# Designing an antibody Fv against ferredoxin

The target is a ferredoxin from the Bacteroidota/Chlorobiota group.

Target sequence: MALMITEECINCGACEPECPNTAIYEGGKNWTLFGETYAPLHDSLYYIVPDKCTECVGFHEEPQCAAVCPVDCCVADPNFPETQEELLAKKDSLEADKK

Starting Fv: VH: EVKLEESGGGLVQPGGSMKLSCAASGFTFSDRFMDWVRQSPEKGLEWVAEIKTKVSNYATNYAESVKGRFTISRDDSRSVVYLQMNNLKPEDTGIYYCTGLKLLYWGQGTTLTVSS VL: DIVLTQSPASLAVSLGQRATISCRASESLFSSRVNWLNWFQQKAGQPPKFLIYAASHLKSGVPARFSGSGSGTDFSLIIHPVEEDDTAVYFCQQRRGKLYTFGGGTKLEIK

Predicted structure:
Amino acid sequence: MALMITEECINCGACEPECPNTAIYEGGKNWTLFGETYAPLHDSLYYIVPDKCTECVGFHEEPQCAAVCPVDCCVADPNFPETQEELLAKKDSLEADKK
Amino acid sequence: EVKLEESGGGLVQPGGSMKLSCAASGFTFSDRFMDWVRQSPEKGLEWVAEIKTKVSNYATNYAESVKGRFTISRDDSRSVVYLQMNNLKPEDTGIYYCTGLKLLYWGQGTTLTVSS
Amino acid sequence: DIVLTQSPASLAVSLGQRATISCRASESLFSSRVNWLNWFQQKAGQPPKFLIYAASHLKSGVPARFSGSGSGTDFSLIIHPVEEDDTAVYFCQQRRGKLYTFGGGTKLEIK
């Protein structure tokens, strides 16, 4: 399960550099994965790309975006939870993209 | 409407124990960090404890003055946060506020008095 | 612990004038693109109310006559024009680290 950014976001940008997978983007900016470019997931607020978010598993003890957010707007996406094994596999897949 | 309602305060002798509760409504409680902050005339506002969410492994942080004596916990199914206070000292006297979303929302407070 | 020192301890300001409340941190509050300094208002008999995030961002519903400025170690809360409803104690609060601390408060009265 990825994290998501809620409407409390104040667009401060503090969370973006804290993401180990570069999963956080400024509103209106396209995002990329495996050499492909995709439309922004939000027009005006920072957003988290689910396919790039590992909940920081394999990097930190807890999600760094939630820890740093001044307004507590980085929360768990309520859809399907991912297991630690699934998140570690996602981490390995994303590291292959860096090549 | 966000609503935070503390309970459990009162008079207790030094060395005693007390457990505070805070019932929360009006937001998705399980997604949000919760804190306790206390206020006294002598020390002003003093942050006491933080409890994070499930995705953050329910990690906790404590002010140095209460570490080892106080335990913050939460029950996401009931939307309640707790503060277990042991080995209470006169300097723990004050109004205890339940807060949410990194101190964005505050309850009305419950008063703890530690006196012989 | 980061110590926050507010000045003055109290001030009286004429209706319609400018009030300036200072908060000085014992170390820089700038990290990760943010100055980690918040402002709160506390009226008599009430809990504190959140006014300003991250030094200068007004909470939704806070009147535009409130503003925050400063960076690093020196911060100000500015109220202009001051209205009768602004009688309160004002606190700065930092959250750059794990341990949150508050200033000692500044009492504002309208004369």

Every structure and binding effect here is a computational prediction, and none comes from an experiment.

## The tip of CDR-H2

The first variant is H:V55I, and predicted binding is left essentially unchanged. (H: and L: mark the binder's heavy and light chains, unprefixed residues belong to the target, and numbering is sequential along each chain.) H:V55 rests against L3, E55 and P63. Isoleucine keeps those neighbors and also reaches A76, so there seems to be room for an extra carbon but little reward for it. The starting design stays.

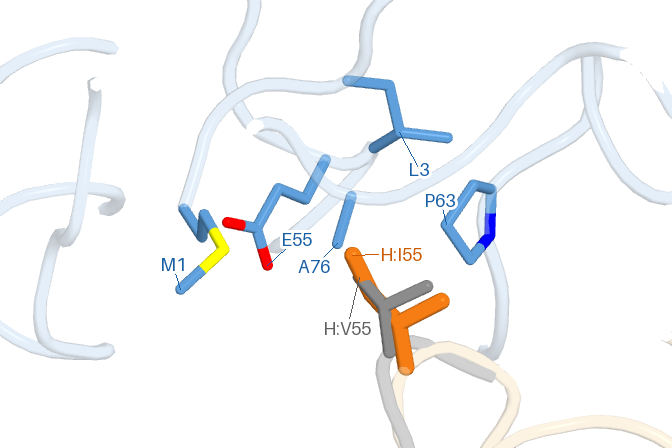
H:V55I near L3, E55, P63 and A76, with the old side chain in gray, the new one in orange and target residues in blue. The close-ups each come from a single predicted structure, whose polar contacts are dashed; the description keeps to bonds found in a majority of the models.

## CDR-L1 and the surface around A14

With L:S32P, engagement with the target is predicted to fade. The serine hydrogen-bonds to E18, while the proline variant has no reliably placed complex. Proline cannot donate a hydrogen bond and also constrains the backbone, and either could explain the loss. Serine stays.

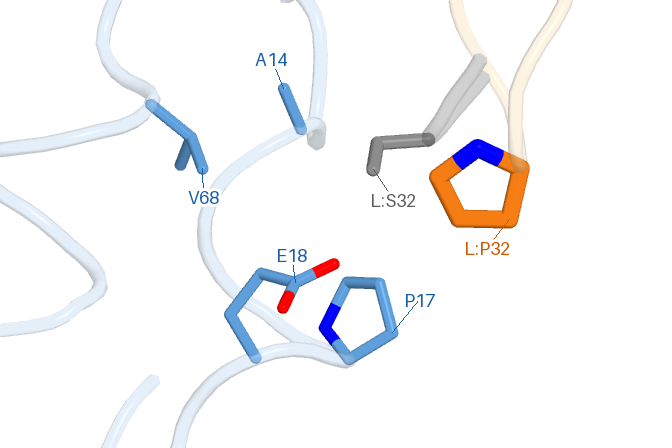
L:S32P beside A14, P17, E18 and V68.

For the L:W36M variant, predicted affinity improves. Tryptophan lies against A14, V68 and P70, whereas methionine only grazes A14 and V68. Elsewhere, H:V55 loses touch with L3. Less contact does not explain a gain, though a slimmer, flexible side chain may let the surrounding loops settle better. This becomes the best design so far.

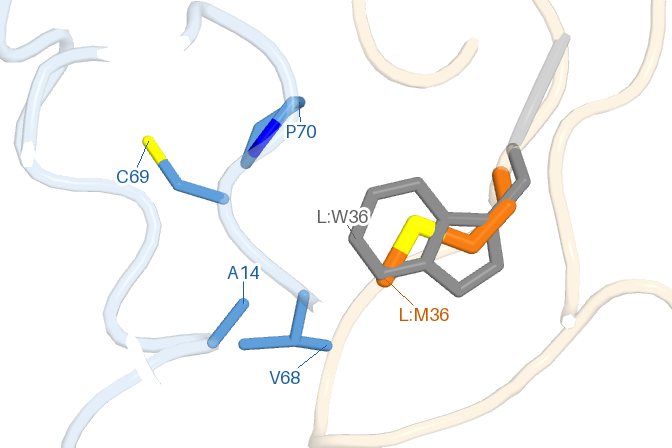
L:W36M with A14, V68, C69 and P70.

The L:V34Q substitution reduces modelled affinity. Valine covers C12 and A14, but glutamine holds only C12, and H:V55 loses a contact with A76 that it has in the best design so far. A compact hydrophobic group probably suits this small nonpolar patch better than a long side chain ending in an amide. Valine is kept.

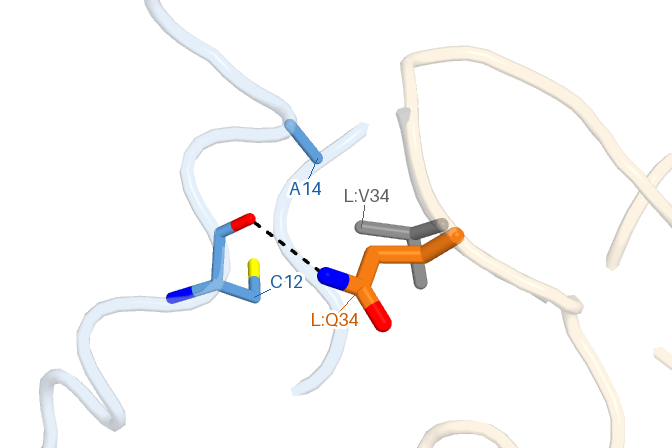
L:V34Q next to C12 and A14.

## The CDR3 loops and the stretch from A66 to D72

Together, H:L101H and H:K102W are predicted to make the Fv bind far worse. H:L101 only brushes V71 and D72, but H:K102 hydrogen-bonds to the backbone of A66, A67 and C69 while lying against D72. The variant has no dependable docked arrangement. A lysine's ammonium group suits a cluster of backbone carbonyls in a way a bulky indole cannot, which makes H:K102W the likelier culprit, although this pair does not isolate it. Both changes are dropped.

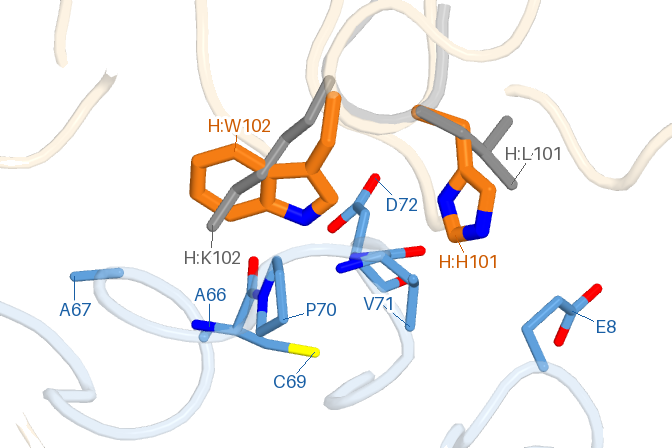
H:L101H and H:K102W laid onto the earlier design's pose, near E8, A66, A67, C69, V71 and D72.

When L:M36D and L:R95L enter the best design so far, predicted binding is greatly weakened. Beforehand, L:M36 sits lightly on A14 and V68, and L:R95 leans on P70. Afterward, the binder's placement is uncertain. The pair puts a carboxylate beside nonpolar residues and removes a positive charge facing an acidic protein. Either could be costly, and neither is kept.

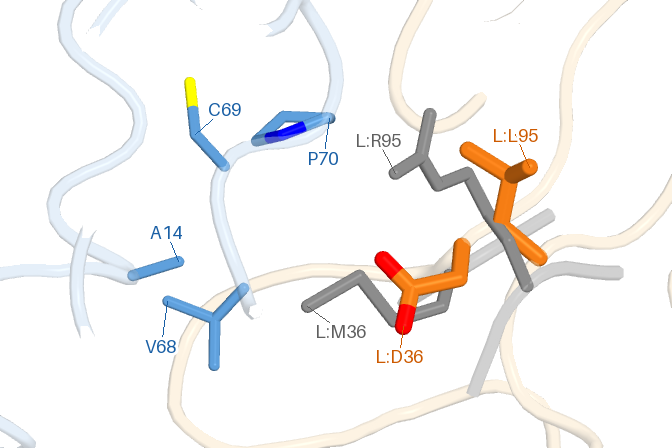
L:M36D and L:R95L near A14, V68, C69 and P70.

## Heavy-chain contacts from E62 to D72

The H:K52R variant's predicted engagement remains steady. Lysine lies along E62 and forms a salt bridge with it, and arginine does the same, while H:S56 also comes to touch E62. The two cations appear interchangeable here, so the best design so far stands.

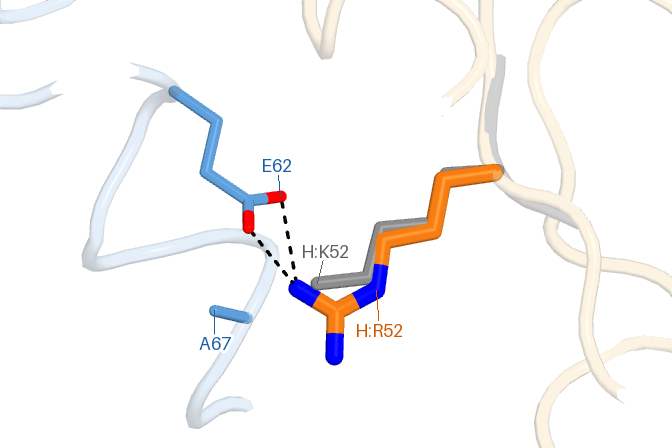
H:K52R with E62 and A67.

For H:F33Y, computed affinity also holds steady. Phenylalanine contacts A66 and D72 and hydrogen-bonds to D72 through its own backbone. Tyrosine gives up A66 but preserves both interactions with D72. A backbone bond does not need a particular side chain, which may be why this conservative swap is tolerated. Phenylalanine remains.

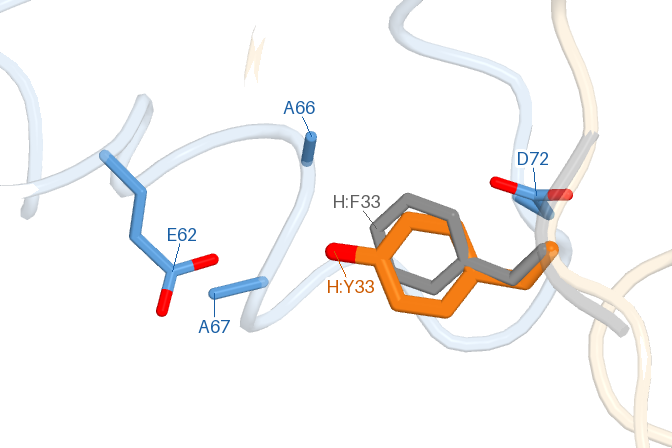
H:F33Y among E62, A66, A67 and D72.

Combining H:K52R with H:K102A sharply reduces predicted affinity. No trustworthy complex emerges to compare with the earlier E62 salt bridge and backbone bonds. Since H:K52R alone is neutral in this same design, the loss points to H:K102A. A methyl group can neither reach nor hydrogen-bond to the carbonyls of A66, A67 and C69. The pair is discarded.

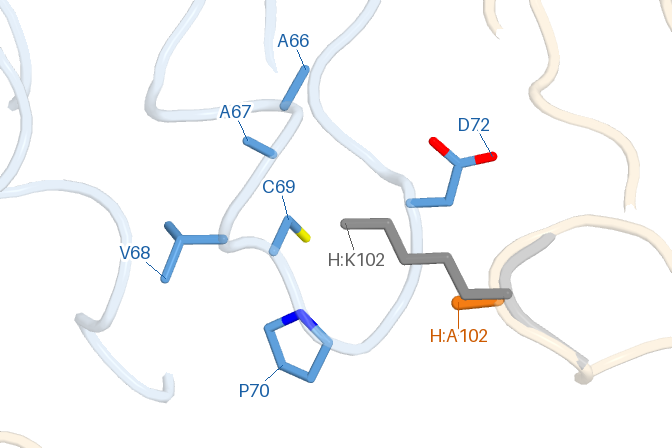
H:K102A laid onto the earlier design's pose, beside A66, A67, C69 and D72.

The H:K52S and H:L101R changes together are predicted to make the Fv bind better. Serine gives up the salt bridge to E62 and has no persistent target contact, but L:K98 now pairs with E62 instead. Where leucine merely skims V71 and D72, arginine lies against E8 and D72 and hydrogen-bonds to the V71 backbone. H:V55 also regains L3 and loses P63.

A long cation is a plausible match for the acidic spot between E8 and D72, but neither change is tested alone, so the credit belongs to the pair. Both carry forward into the new best design so far.

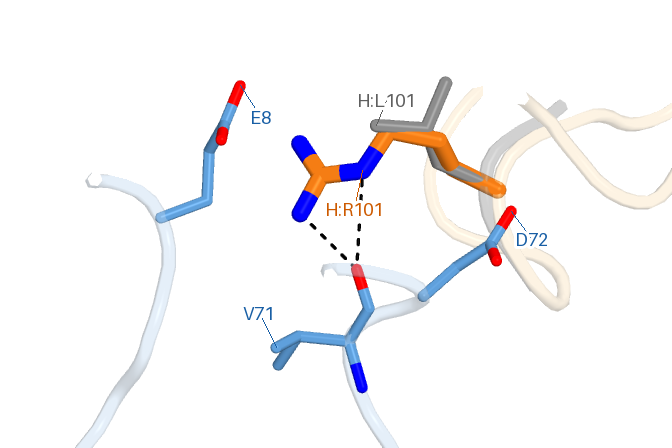
H:L101R with E8, V71 and D72.

## Side chains facing the A67 backbone

When L:R95L is introduced by itself, predicted binding is severely weakened. In the best design so far, this arginine hydrogen-bonds to the A67 backbone. With leucine, the complex cannot be placed with confidence. Losing the charge, the hydrogen-bond donors or support for nearby loops could all contribute. This change may also be enough to account for the earlier result with L:M36D, leaving the aspartate's own effect unknown. Arginine stays.

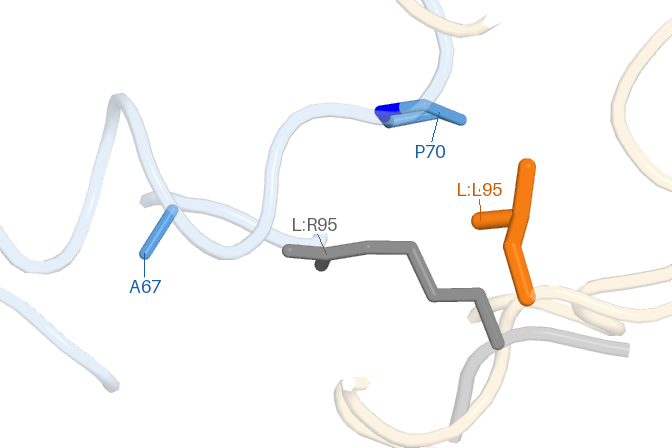
L:R95L beside A67 and P70.

The H:K102S variant's engagement is expected to fall steeply. The lysine's bonds to A66, A67 and C69 and its contact with D72 give way to an unresolved binding mode. Serine can donate a hydrogen bond, but it is short and uncharged. Taken with the alanine and tryptophan variants, this suggests the site needs a positive charge at the end of a long, slender side chain. Lysine is retained.

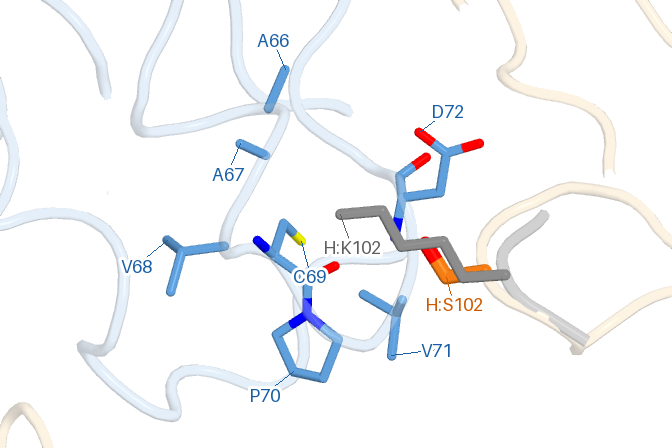
H:K102S laid onto the earlier design's pose, near A66, A67, C69 and D72.

## CDR-H1 and the light-chain flank

For the variant with H:D31A and L:Y53M, predicted affinity holds about level. Alanine touches V75 just as aspartate does. At framework position L:53, methionine takes over tyrosine's contacts with I10 and V71, and H:L104 gains a contact with V71. These spots appear to need simple nonpolar contact more than a carboxylate or an aromatic ring. Neither change is adopted.

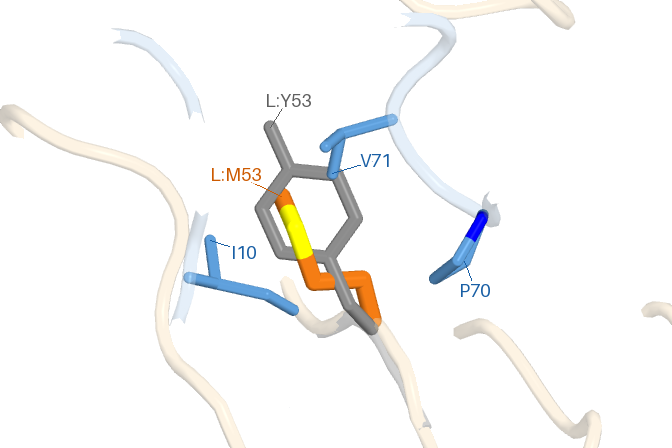
L:Y53M against I10, P70 and V71.

The H:F33M and L:S32Y substitutions together greatly reduce modelled affinity. H:F33 had been covering A66 and D72, while L:S32 nestles against A14 and E18 and hydrogen-bonds to E18. The variant gives no convincing pose. Tyrosine may be too large for the serine's niche, or methionine may fail to support CDR-H1 as a ring does. The effects cannot be separated, and both original residues stay.

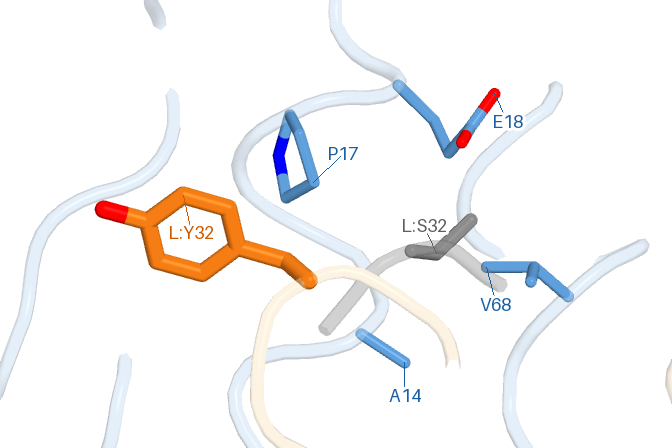
L:S32Y laid onto the earlier design's pose, beside A14, P17, E18 and V68.

Pairing H:R32I with L:K98Y is predicted to make the Fv bind much worse. H:R32 forms a salt bridge with E8 and a hydrogen bond to the D72 backbone, and L:K98 forms a salt bridge with E62. Neither replacement is charged, and the variant's position on the target is unclear. Stripping cations from both acidic sites is a reasonable explanation, though their shares are unknown. The pair is set aside.

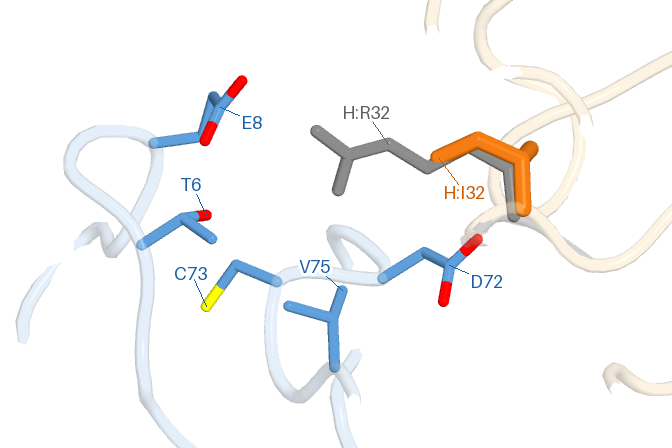
H:R32I laid onto the earlier design's pose, near T6, E8, D72 and V75.

When H:R32H and L:S32N are introduced, predicted binding is again greatly weakened. Histidine keeps the hydrogen bond to the D72 backbone and adds contact with D72 itself, including hydrogen bonding, but the E8 salt bridge disappears. Asparagine reproduces serine's contacts with A14 and E18. The overall pose shifts, however, so similar local contacts can conceal a different fit. Histidine's shorter reach and mostly neutral charge may matter, but asparagine cannot be cleared. Neither change carries forward.

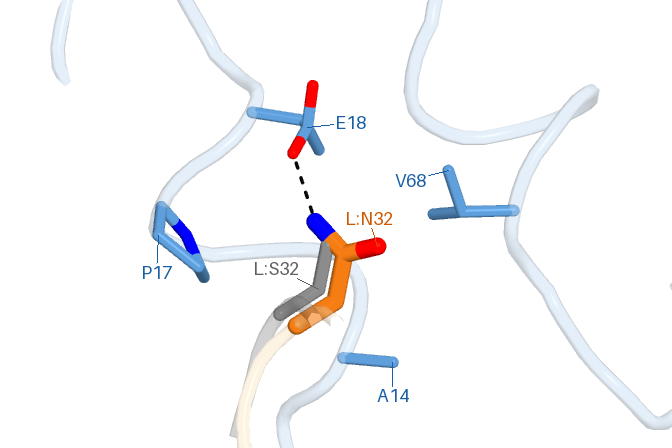
L:S32N with A14, P17, E18 and V68.

## The nonpolar patches around L3, I10 and V75

With H:V55I and L:Y53P, engagement with the target is predicted to intensify. Isoleucine keeps valine's contacts with L3, E55 and A76 and extends to M1. Proline retains tyrosine's contacts with I10 and V71, and nearby L:H57 now reaches C12. Meanwhile, the bond from L:R95 to A67 and the salt bridge from L:K98 to E62 both disappear, so neither particular interaction seems indispensable.

A closer nonpolar fit on both flanks could explain the gain. H:V55I alone is neutral in the starting design, which hints at a role for proline, but the background has changed and proline is never tested alone. The pair becomes the best design so far.

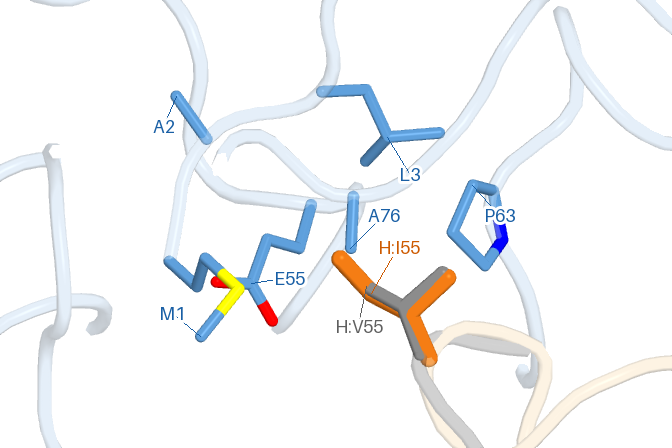
H:V55I among M1, L3, E55, P63 and A76.

For the variant with H:D31I and H:L104T, predicted affinity declines. Isoleucine touches V75, as aspartate and alanine do, without finding a new partner. Threonine loses leucine's contact with V71, and the return of the salt bridge between L:K98 and E62 does not make up the difference. Uncovering V71 is a plausible cause, although a penalty from the branched isoleucine cannot be excluded. Both changes are dropped.

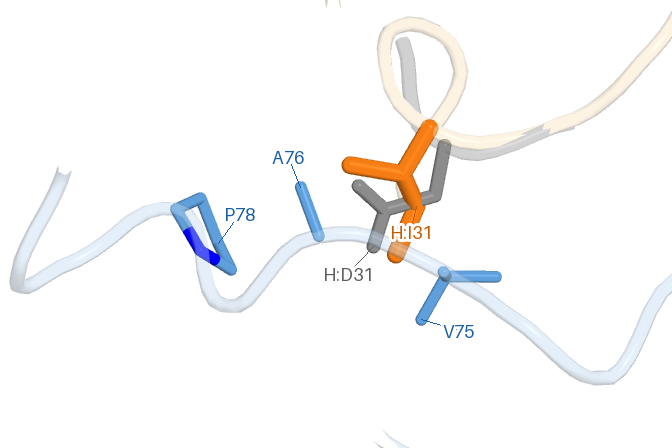
H:D31I beside V75, A76 and P78.

## What this ferredoxin wants from a binder

The best design overall carries H:K52S, H:V55I, H:L101R, L:W36M and L:Y53P. It is predicted to bind far better than the starting Fv, and its modelled interface is confident.

Final Fv: VH: EVKLEESGGGLVQPGGSMKLSCAASGFTFSDRFMDWVRQSPEKGLEWVAEISTKISNYATNYAESVKGRFTISRDDSRSVVYLQMNNLKPEDTGIYYCTGRKLLYWGQGTTLTVSS VL: DIVLTQSPASLAVSLGQRATISCRASESLFSSRVNMLNWFQQKAGQPPKFLIPAASHLKSGVPARFSGSGSGTDFSLIIHPVEEDDTAVYFCQQRRGKLYTFGGGTKLEIK

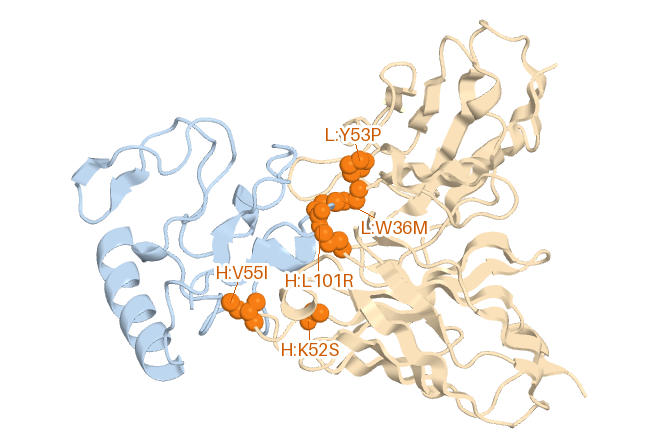
The whole final complex, with the target in pale blue, the binder in pale orange and side chains that differ from the start as orange spheres.

The predictions favor long, positively charged side chains aimed at the A66 to D72 stretch and neighboring E8. The clearest case is H:K102, which binds the backbone of A66, A67 and C69. H:R101 bonds to the V71 backbone and holds the E8 salt bridge in the final design, while H:R32 bonds to the D72 backbone next to the aromatic H:F33. Arginine is also favored at L:95, even though it has no steady target contact in the final model.

Around that center, the models favor modestly sized nonpolar residues: H:I55 by M1, L3 and A76, H:L104 on V71, L:P53 on I10 and V71, and L:V34 on C12 and A14. At L:36, methionine is preferred to tryptophan. The small, polar L:S32 suits E18. L:R33 with E16, H:N57 with the E61 backbone and L:H57 with I10 and C12 complete the rim, but these positions are never varied.

The predictions argue against replacing H:K102 with a short or bulky neutral residue, or putting leucine at L:95, proline at L:32 or glutamine at L:34. Changes to H:R32 and shortening H:L104 also look risky, though that evidence comes only from paired changes. A salt bridge to E62 appears optional, and extra contact alone does not reliably improve predicted binding.